Fitting a minibinder to an HNH endonuclease

A cysteine sits in a loop near the start of the target chain, an HNH endonuclease from Pseudomonadota, or possibly one domain of it. It marks one edge of a mostly helical site, where a hydrophobic patch of leucines and alanines is bordered by acidic residues. A script made mutations in a 92-residue minibinder directed at this site, each round starting from the running best. All the structures and outcomes here were computed with a structural model, so they are plausible predictions that no experiment has checked.

Target sequence: MQLPLPAACSLGLVDLVVAERQNGIHANFFTGIAGEWRDRVQTYLDHGGSPEHVQSWPAIGPRKKTFHNLYKSADDESAHGLAMAPIRNHDLDLCPACGEPGAPNTLDHYLPKGAYPHFAITPGNLFPMCDACQLKKLEKTGDADNPRYFIHPYFDVFSVAKIVDLIITPPFTAPTFELIPSPALLPGEAALVTTHLRELDIPGRYVRFFRNEHRRLIRNVTTMRASGQAVAETIGAFRNGHADPTPNSWQHVFYSAVLENEDLLEFLVNGDLPAYP

Starting binder sequence: SDDDDNDAGDTVDIALQKLQRAARLFRFVVDKGPNADPGNLRLFKDAFELRARKFRRQVERSGGATPAQEAMYQQLLAEFEVLAAEAERLLQ

The two are predicted to dock like this:
Amino acid sequence: MQLPLPAACSLGLVDLVVAERQNGIHANFFTGIAGEWRDRVQTYLDHGGSPEHVQSWPAIGPRKKTFHNLYKSADDESAHGLAMAPIRNHDLDLCPACGEPGAPNTLDHYLPKGAYPHFAITPGNLFPMCDACQLKKLEKTGDADNPRYFIHPYFDVFSVAKIVDLIITPPFTAPTFELIPSPALLPGEAALVTTHLRELDIPGRYVRFFRNEHRRLIRNVTTMRASGQAVAETIGAFRNGHADPTPNSWQHVFYSAVLENEDLLEFLVNGDLPAYP
Amino acid sequence: SDDDDNDAGDTVDIALQKLQRAARLFRFVVDKGPNADPGNLRLFKDAFELRARKFRRQVERSGGATPAQEAMYQQLLAEFEVLAAEAERLLQ
């Protein structure tokens, strides 16, 4: 899912934080690193946070705790606390990383604050994420074969469009489900979607959701037949009701797959529908 | 909600100190001039306005402000008006 960039400018925030910290025990540290910290945030923005191009900063490793304490102490009085507040106080009703319904209840660092402490308070590196995604993402960024694992919620603009399709395989009384990258994606985009799904263990997580949604679909179609409603048109209304804010929600992906599956539609309209317990 | 805010226990002095801090942050952003970031101009303007509303509420809860507190508040509002006009110009 594509999110809008946070209102606070990540680069300008460096200057604000340095200016605020001229009278404490860390004043010489922040003054001394200000130029390089700014340059590293600029590089982050120039490359959309990609770990292929954005390097760790070994020289500040001994001061990692200083940055982590900035993150922990963010409040509504500090520049960085004010910058972070809209991200924490979001009104999302699905996870931007996976598309699962439910308000994401954690704040994740795209580049982890363990390896990138200088991005711990960077707004462009922070986004809402569900517990399940955060537990799978942890400190991962990439490997030698796949230098970047994850879609960036702010900078990978292709994710504004539908990036996954659901394959629904018969028997339609107990189907199987597979999420794949959308065929409309460029090869590099499809490769990134593939690693994103794999590294968040989205395949291990979605089966129960789609199985339950399919059971709900069968119950709804039974009612549609009994009341003379047009099955495909009514399912189209369900799909459209889940398109906002993104076509990548699991419910929108599910109903889109139903409408694109002629054999499943034939089963729904004319088939012998099961009665689930 | 206004009734459930985290700052309900603030004294008038503490609310004024928080407003002064918000004014300094907004001034810093405006003082970047042509290099000021539009997002930061909007964000820190809104932060001052929130703190001004919280100050007025705390004055009401406490039964008033001292003459010195009121004078500082009026000075901060006057400075904010100038900064907000410059921010609007920079956002064009």

The starting binder met the site with two helices. From the first, L25, F28 and V29 covered the target's surface around L16, A19 and E20. From the second, L43, F44 and A47 lay against a patch including the target's A8, A79, L82 and A83. The binder's D37 and N40 met the cysteine, C9, while its lysines and arginines formed salt bridges with the target's D15, D76 and E77.

Round 1 changed F to W at position 44, in the binder's second helix, and the variant scored below the starting design. F44 had nestled among the target's L16, A79 and L82, but with tryptophan the binder could not be placed with confidence. The double ring may have been too bulky for that space.

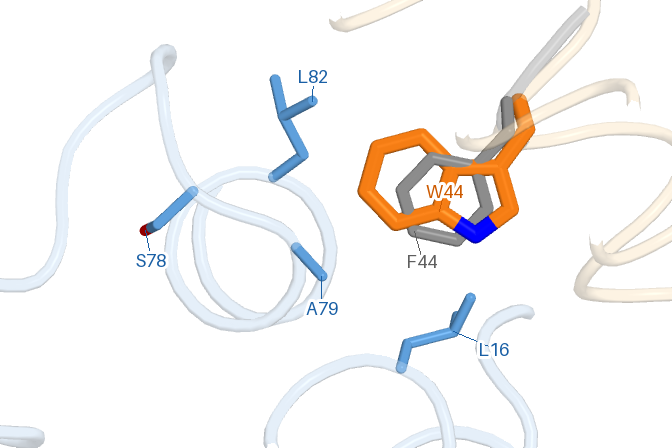
F to W at binder position 44 near the target's L16, A79 and L82, with the old side chain in gray, the new one in orange and target residues in blue. Throughout, dashed lines are the polar contacts of just the one model drawn; the text counts only contacts that most of the models share.

In round 2, L to V at position 25 lowered the predicted affinity. This leucine reached from the first helix to the target's E20 and A79, and the valine variant had no reliable binding arrangement. Valine is shorter and less suited to a helix, and either property could have contributed.

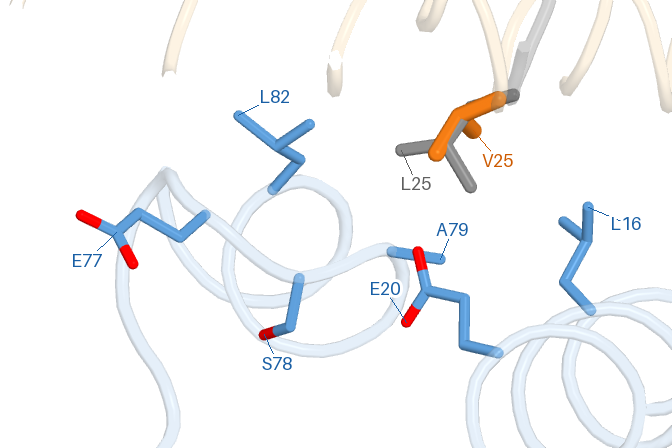
L to V at binder position 25, with target residues including L16, E20 and A79.

Round 3 tried N to W at position 40, which was disfavored by the calculation. N40, in the second helix, had rested against the target's C9 and formed a hydrogen bond to its backbone. Tryptophan left the binder's placement uncertain. A small amide can approach a backbone closely, and a large ring probably could not reproduce that fit.

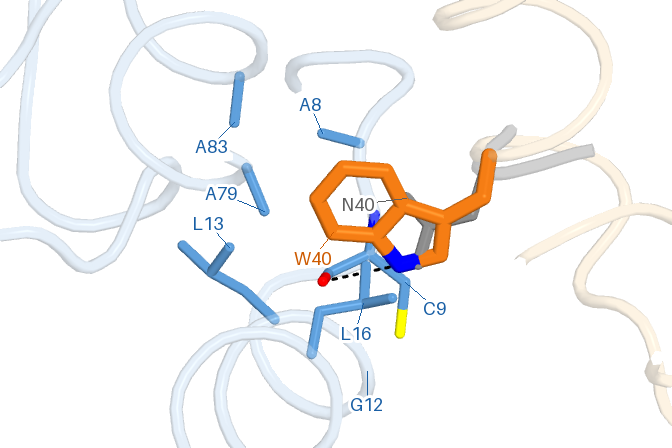
N to W at binder position 40, shown with the target's C9, G12, L13 and their neighbors.

The mutation in round 4, F to Y at position 44, scored far above the starting design. Tyrosine kept the ring's contacts with the target's L16, A79 and L82 and added a hydrogen bond to the backbone of A79. Elsewhere, the binder's K18 lost its salt bridge to the target's E77. Since tyrosine differs from phenylalanine only by a hydroxyl, the new hydrogen bond was the likely source of the gain. Even a hydrophobic patch can offer polar partners through its backbone. The Y44 design became the running best.

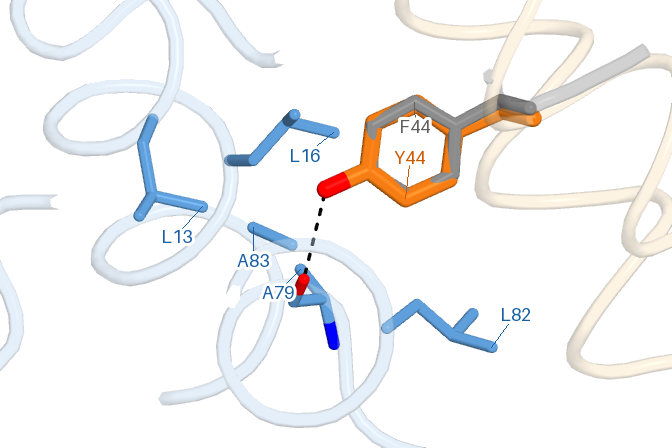
F to Y at binder position 44, among the target's L13, L16, A79, L82 and A83.

With A to I at position 47, round 5 gave a design that was far inferior by the score. The alanine, in the second helix, had touched the target's L82. The isoleucine instead met the target's D131, A132 and L135, because the binder had adopted a different pose. This suggested that the original arrangement had little room for a branched side chain here.

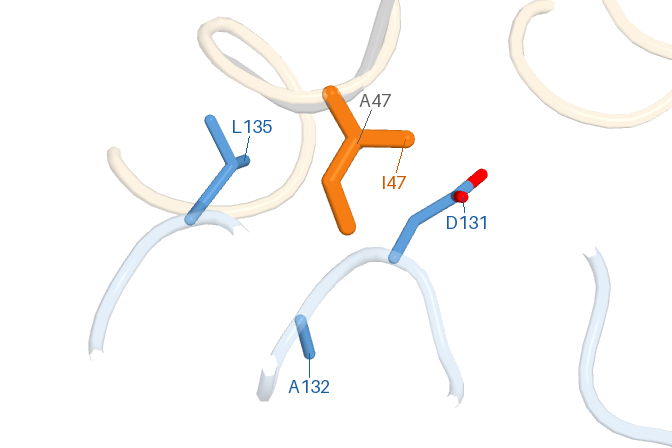
A to I at binder position 47, with the old binder overlaid on the new pose beside the target's D131, A132 and L135.

Round 6 changed G to A at position 39, and predicted affinity was much lower. G39, early in the second helix, only grazed the target's A7, yet the alanine variant yielded no dependable complex. So slight a contact did not explain the result, although an added methyl group might crowd its neighbors or disturb the local backbone.

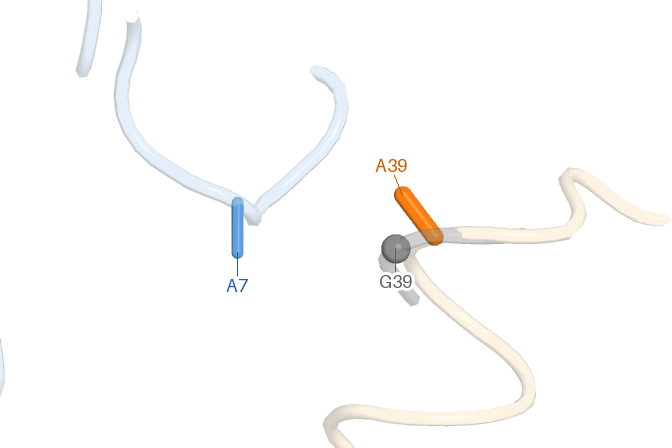
G to A at binder position 39, next to the target's A7.

Y to I at position 44, in round 7, was strongly disfavored. The tyrosine had filled the space between the target's L16, A79 and L82 while bonding to the A79 backbone, and with isoleucine the model found no convincing pose. Isoleucine has neither the flat ring nor the hydroxyl, so hydrophobic character alone was apparently not enough.

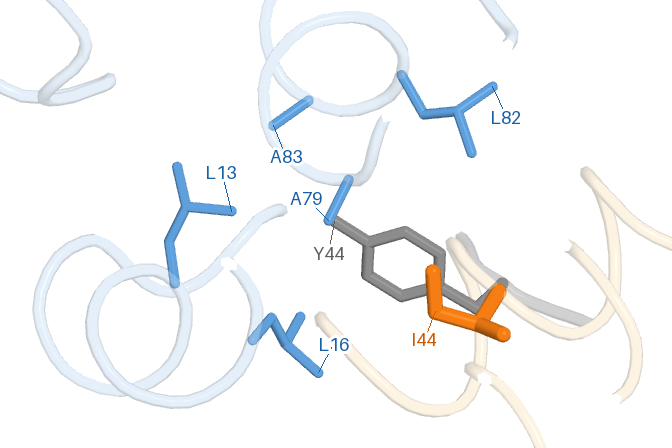
Y to I at binder position 44, with target residues including L16, A79 and L82.

Round 8 made the mutation D to V at position 7 and scored about level with the running best. The binder's D7 lay in a loop near the target's D76, putting like charges close together. Valine removed that pairing but made no lasting contact with the target. Any repulsion was probably mild, perhaps because a loop can move and water screens exposed charges. The running best kept D7.

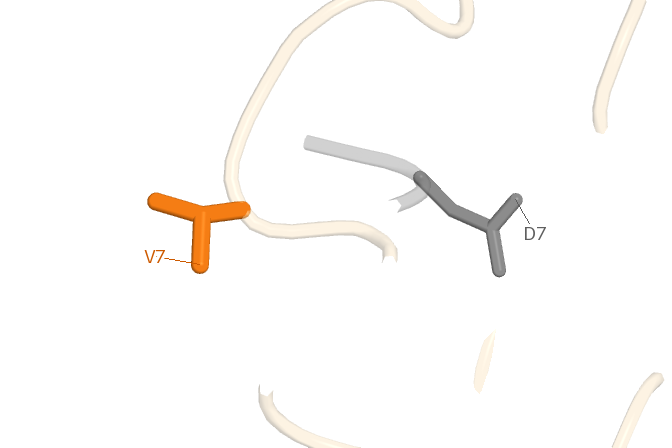
D to V at binder position 7, with the old binder overlaid on the new pose and no target residue near enough to draw.

In round 9, Y to A at position 44 scored far below the running best. The complex could no longer be modelled with confidence. A lone methyl group presumably left empty the space that tyrosine had occupied among the target's L16, A79 and L82, and it could not supply the hydrogen bond either.

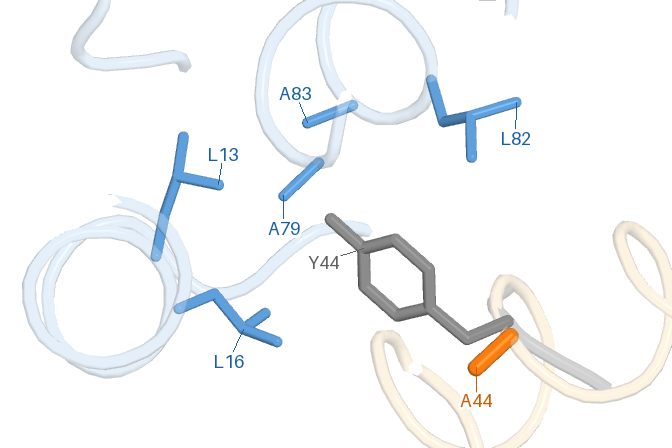
Y to A at binder position 44, with the variant overlaid on the earlier pose near the target's L16, A79 and L82.

Round 10 introduced L to F at position 43, which gave a much lower predicted affinity. From the second helix, L43 had contacted the target's A8 and A83, whereas the phenylalanine variant had no well-defined placement. A broad, rigid ring may have fitted poorly where the smaller leucine had tucked in.

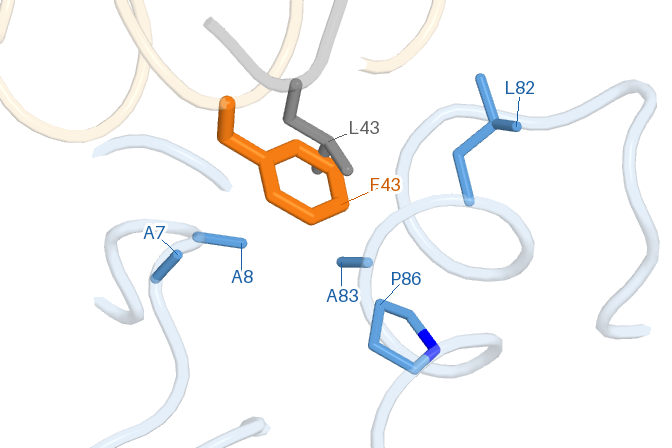
L to F at binder position 43, shown with the target's A7, A8, L82, A83 and P86.

F to Y at position 28, the mutation in round 11, was inferior by the score. Both rings lay against the target's D15, L16 and A19 from the first helix. The binder's K18 regained its salt bridge to the target's E77, while its K32 lost close packing with the target's D15. These shifts did not clearly explain the outcome. Unlike at position 44, however, the hydroxyl found no hydrogen bond on the target, so it may have been partly shielded from water with nothing in return.

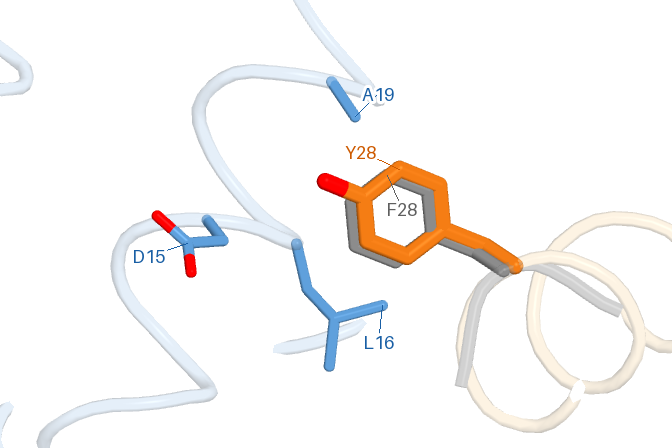
F to Y at binder position 28, beside the target's D15, L16 and A19.

Round 12 changed L to I at position 43, and the calculation favored it. Where leucine had touched the target's A8 and A83, isoleucine touched A7, A8 and L82. The two side chains are the same size but branch at different carbons, so the gain probably came from a closer match of shape between the target's loop and helix. I43 joined Y44 in the running best.

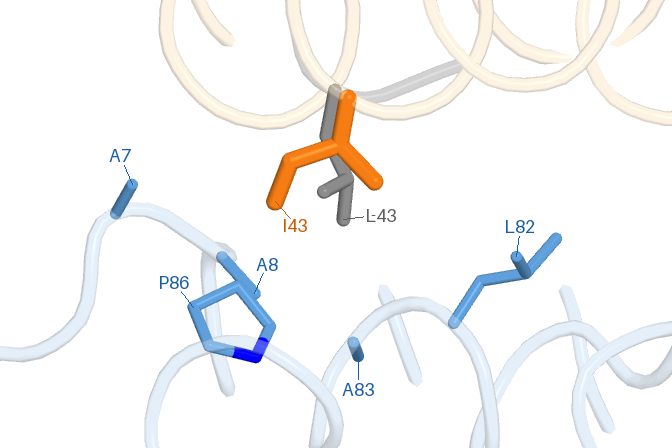
L to I at binder position 43, with target residues including A7, A8, L82 and A83.

In round 13, A to W at position 47 scored far below this new running best. The alanine's contact with the target's L82 gave way to a complex too uncertain to interpret. Together with the earlier isoleucine, this pointed to a tight spot where a small side chain let the second helix lie close to the target.

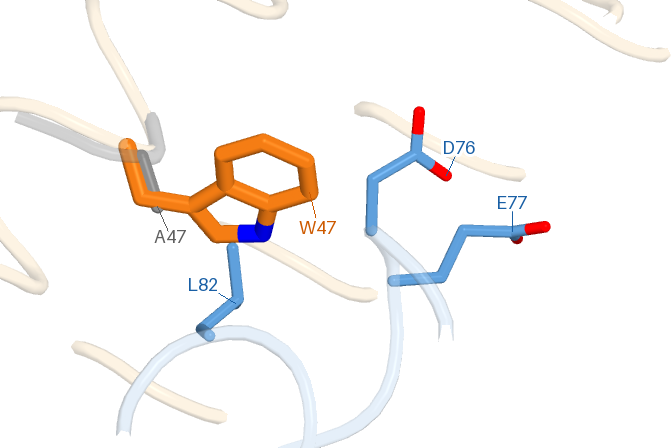
A to W at binder position 47, with the variant overlaid on the earlier pose near the target's D76, E77 and L82.

Round 14 tested I to W at position 43, a mutation the calculation heavily disfavored. Isoleucine had fitted against the target's A7, A8 and L82, and no trustworthy pose emerged with tryptophan. As with phenylalanine, the likely difficulty was an aromatic ring in a space suited to a compact aliphatic group.

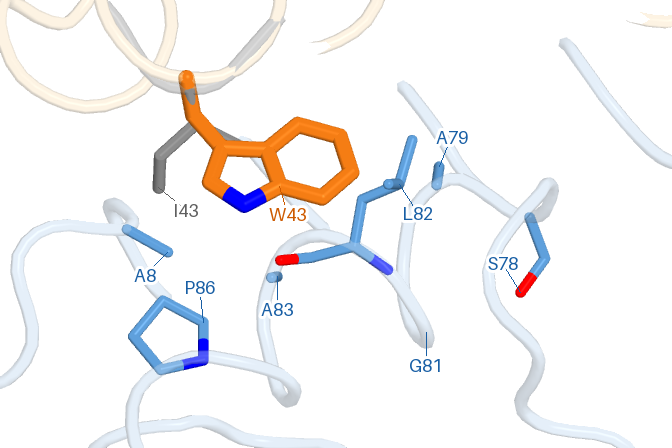
I to W at binder position 43, shown with the target's A8, L82, A83 and their neighbors.

D to F at position 37, in round 15, proved far inferior by the score. The aspartate, in the loop between the binder's first and second helices, had leaned on the target's C9. Phenylalanine touched both C9 and G12, and the binder's R21 gained a hydrogen bond to the backbone of the target's E77. The added contacts did not account for the drop. One possibility is that this loop position was better served by a polar side chain.

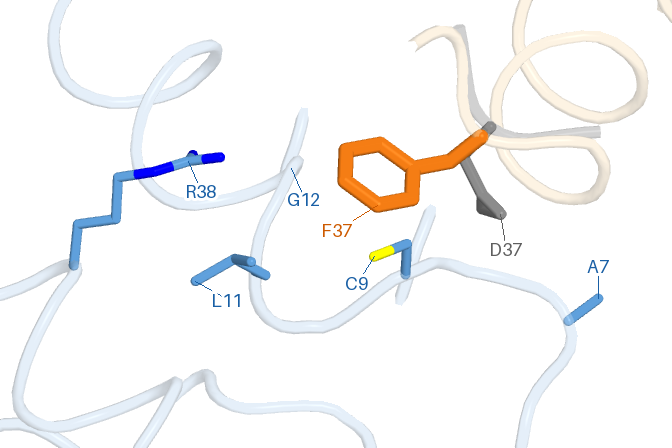
D to F at binder position 37, with target residues including C9, L11 and G12.

Round 16 changed D to E at position 37, and predicted affinity was higher. Glutamate contacted the target's C9 just as aspartate had, so the contacts offered no clear reason. It kept the negative charge and added a methylene group, which may have let it settle more comfortably against the cysteine. E37 was carried into the running best.

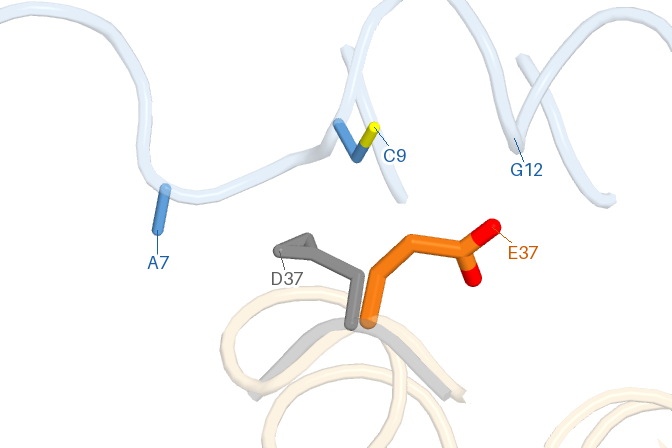
D to E at binder position 37, near the target's A7, C9 and G12.

The best design overall combined D to E at position 37, L to I at position 43 and F to Y at position 44. It scored far above the starting design, and its interface was predicted with confidence.

Final binder sequence: SDDDDNDAGDTVDIALQKLQRAARLFRFVVDKGPNAEPGNLRIYKDAFELRARKFRRQVERSGGATPAQEAMYQQLLAEFEVLAAEAERLLQ

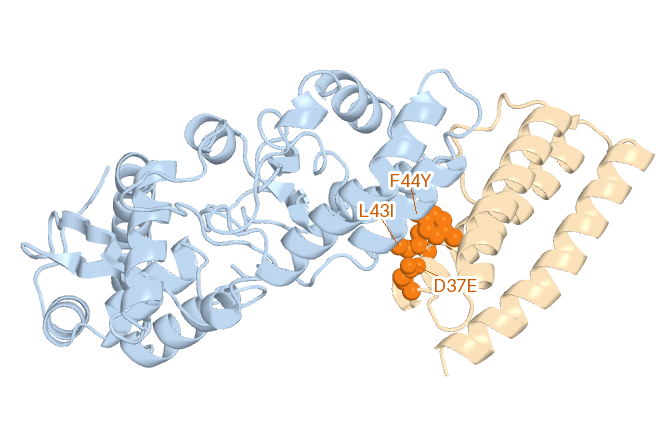
The whole final complex, with the target in pale blue, the binder in pale orange and the side chains that differ from the start as orange spheres.

For this target, the predictions favor a binder anchored by tyrosine at position 44, with its ring among the target's L16, A79 and L82 and its hydroxyl bonded to the A79 backbone. Around it, they favor isoleucine at 43, a small residue such as alanine at 47, and glycine at 39. Facing the target's C9, they favor asparagine at 40 for its hydrogen bond to the backbone and an acidic residue at 37, preferably glutamate.

On the binder's first helix, the predictions prefer leucine to valine at 25 and phenylalanine to tyrosine at 28. The binder's R21, K32 and R51 paired with the target's E77, D15 and D76 in the final model, so positive charge appears to suit the rim, although those positions were never varied. The changes to avoid, by these predictions, are aromatic rings at 37, 40 and 43, extra bulk at 39 and 47, and either enlarging the ring at 44 to tryptophan or removing it.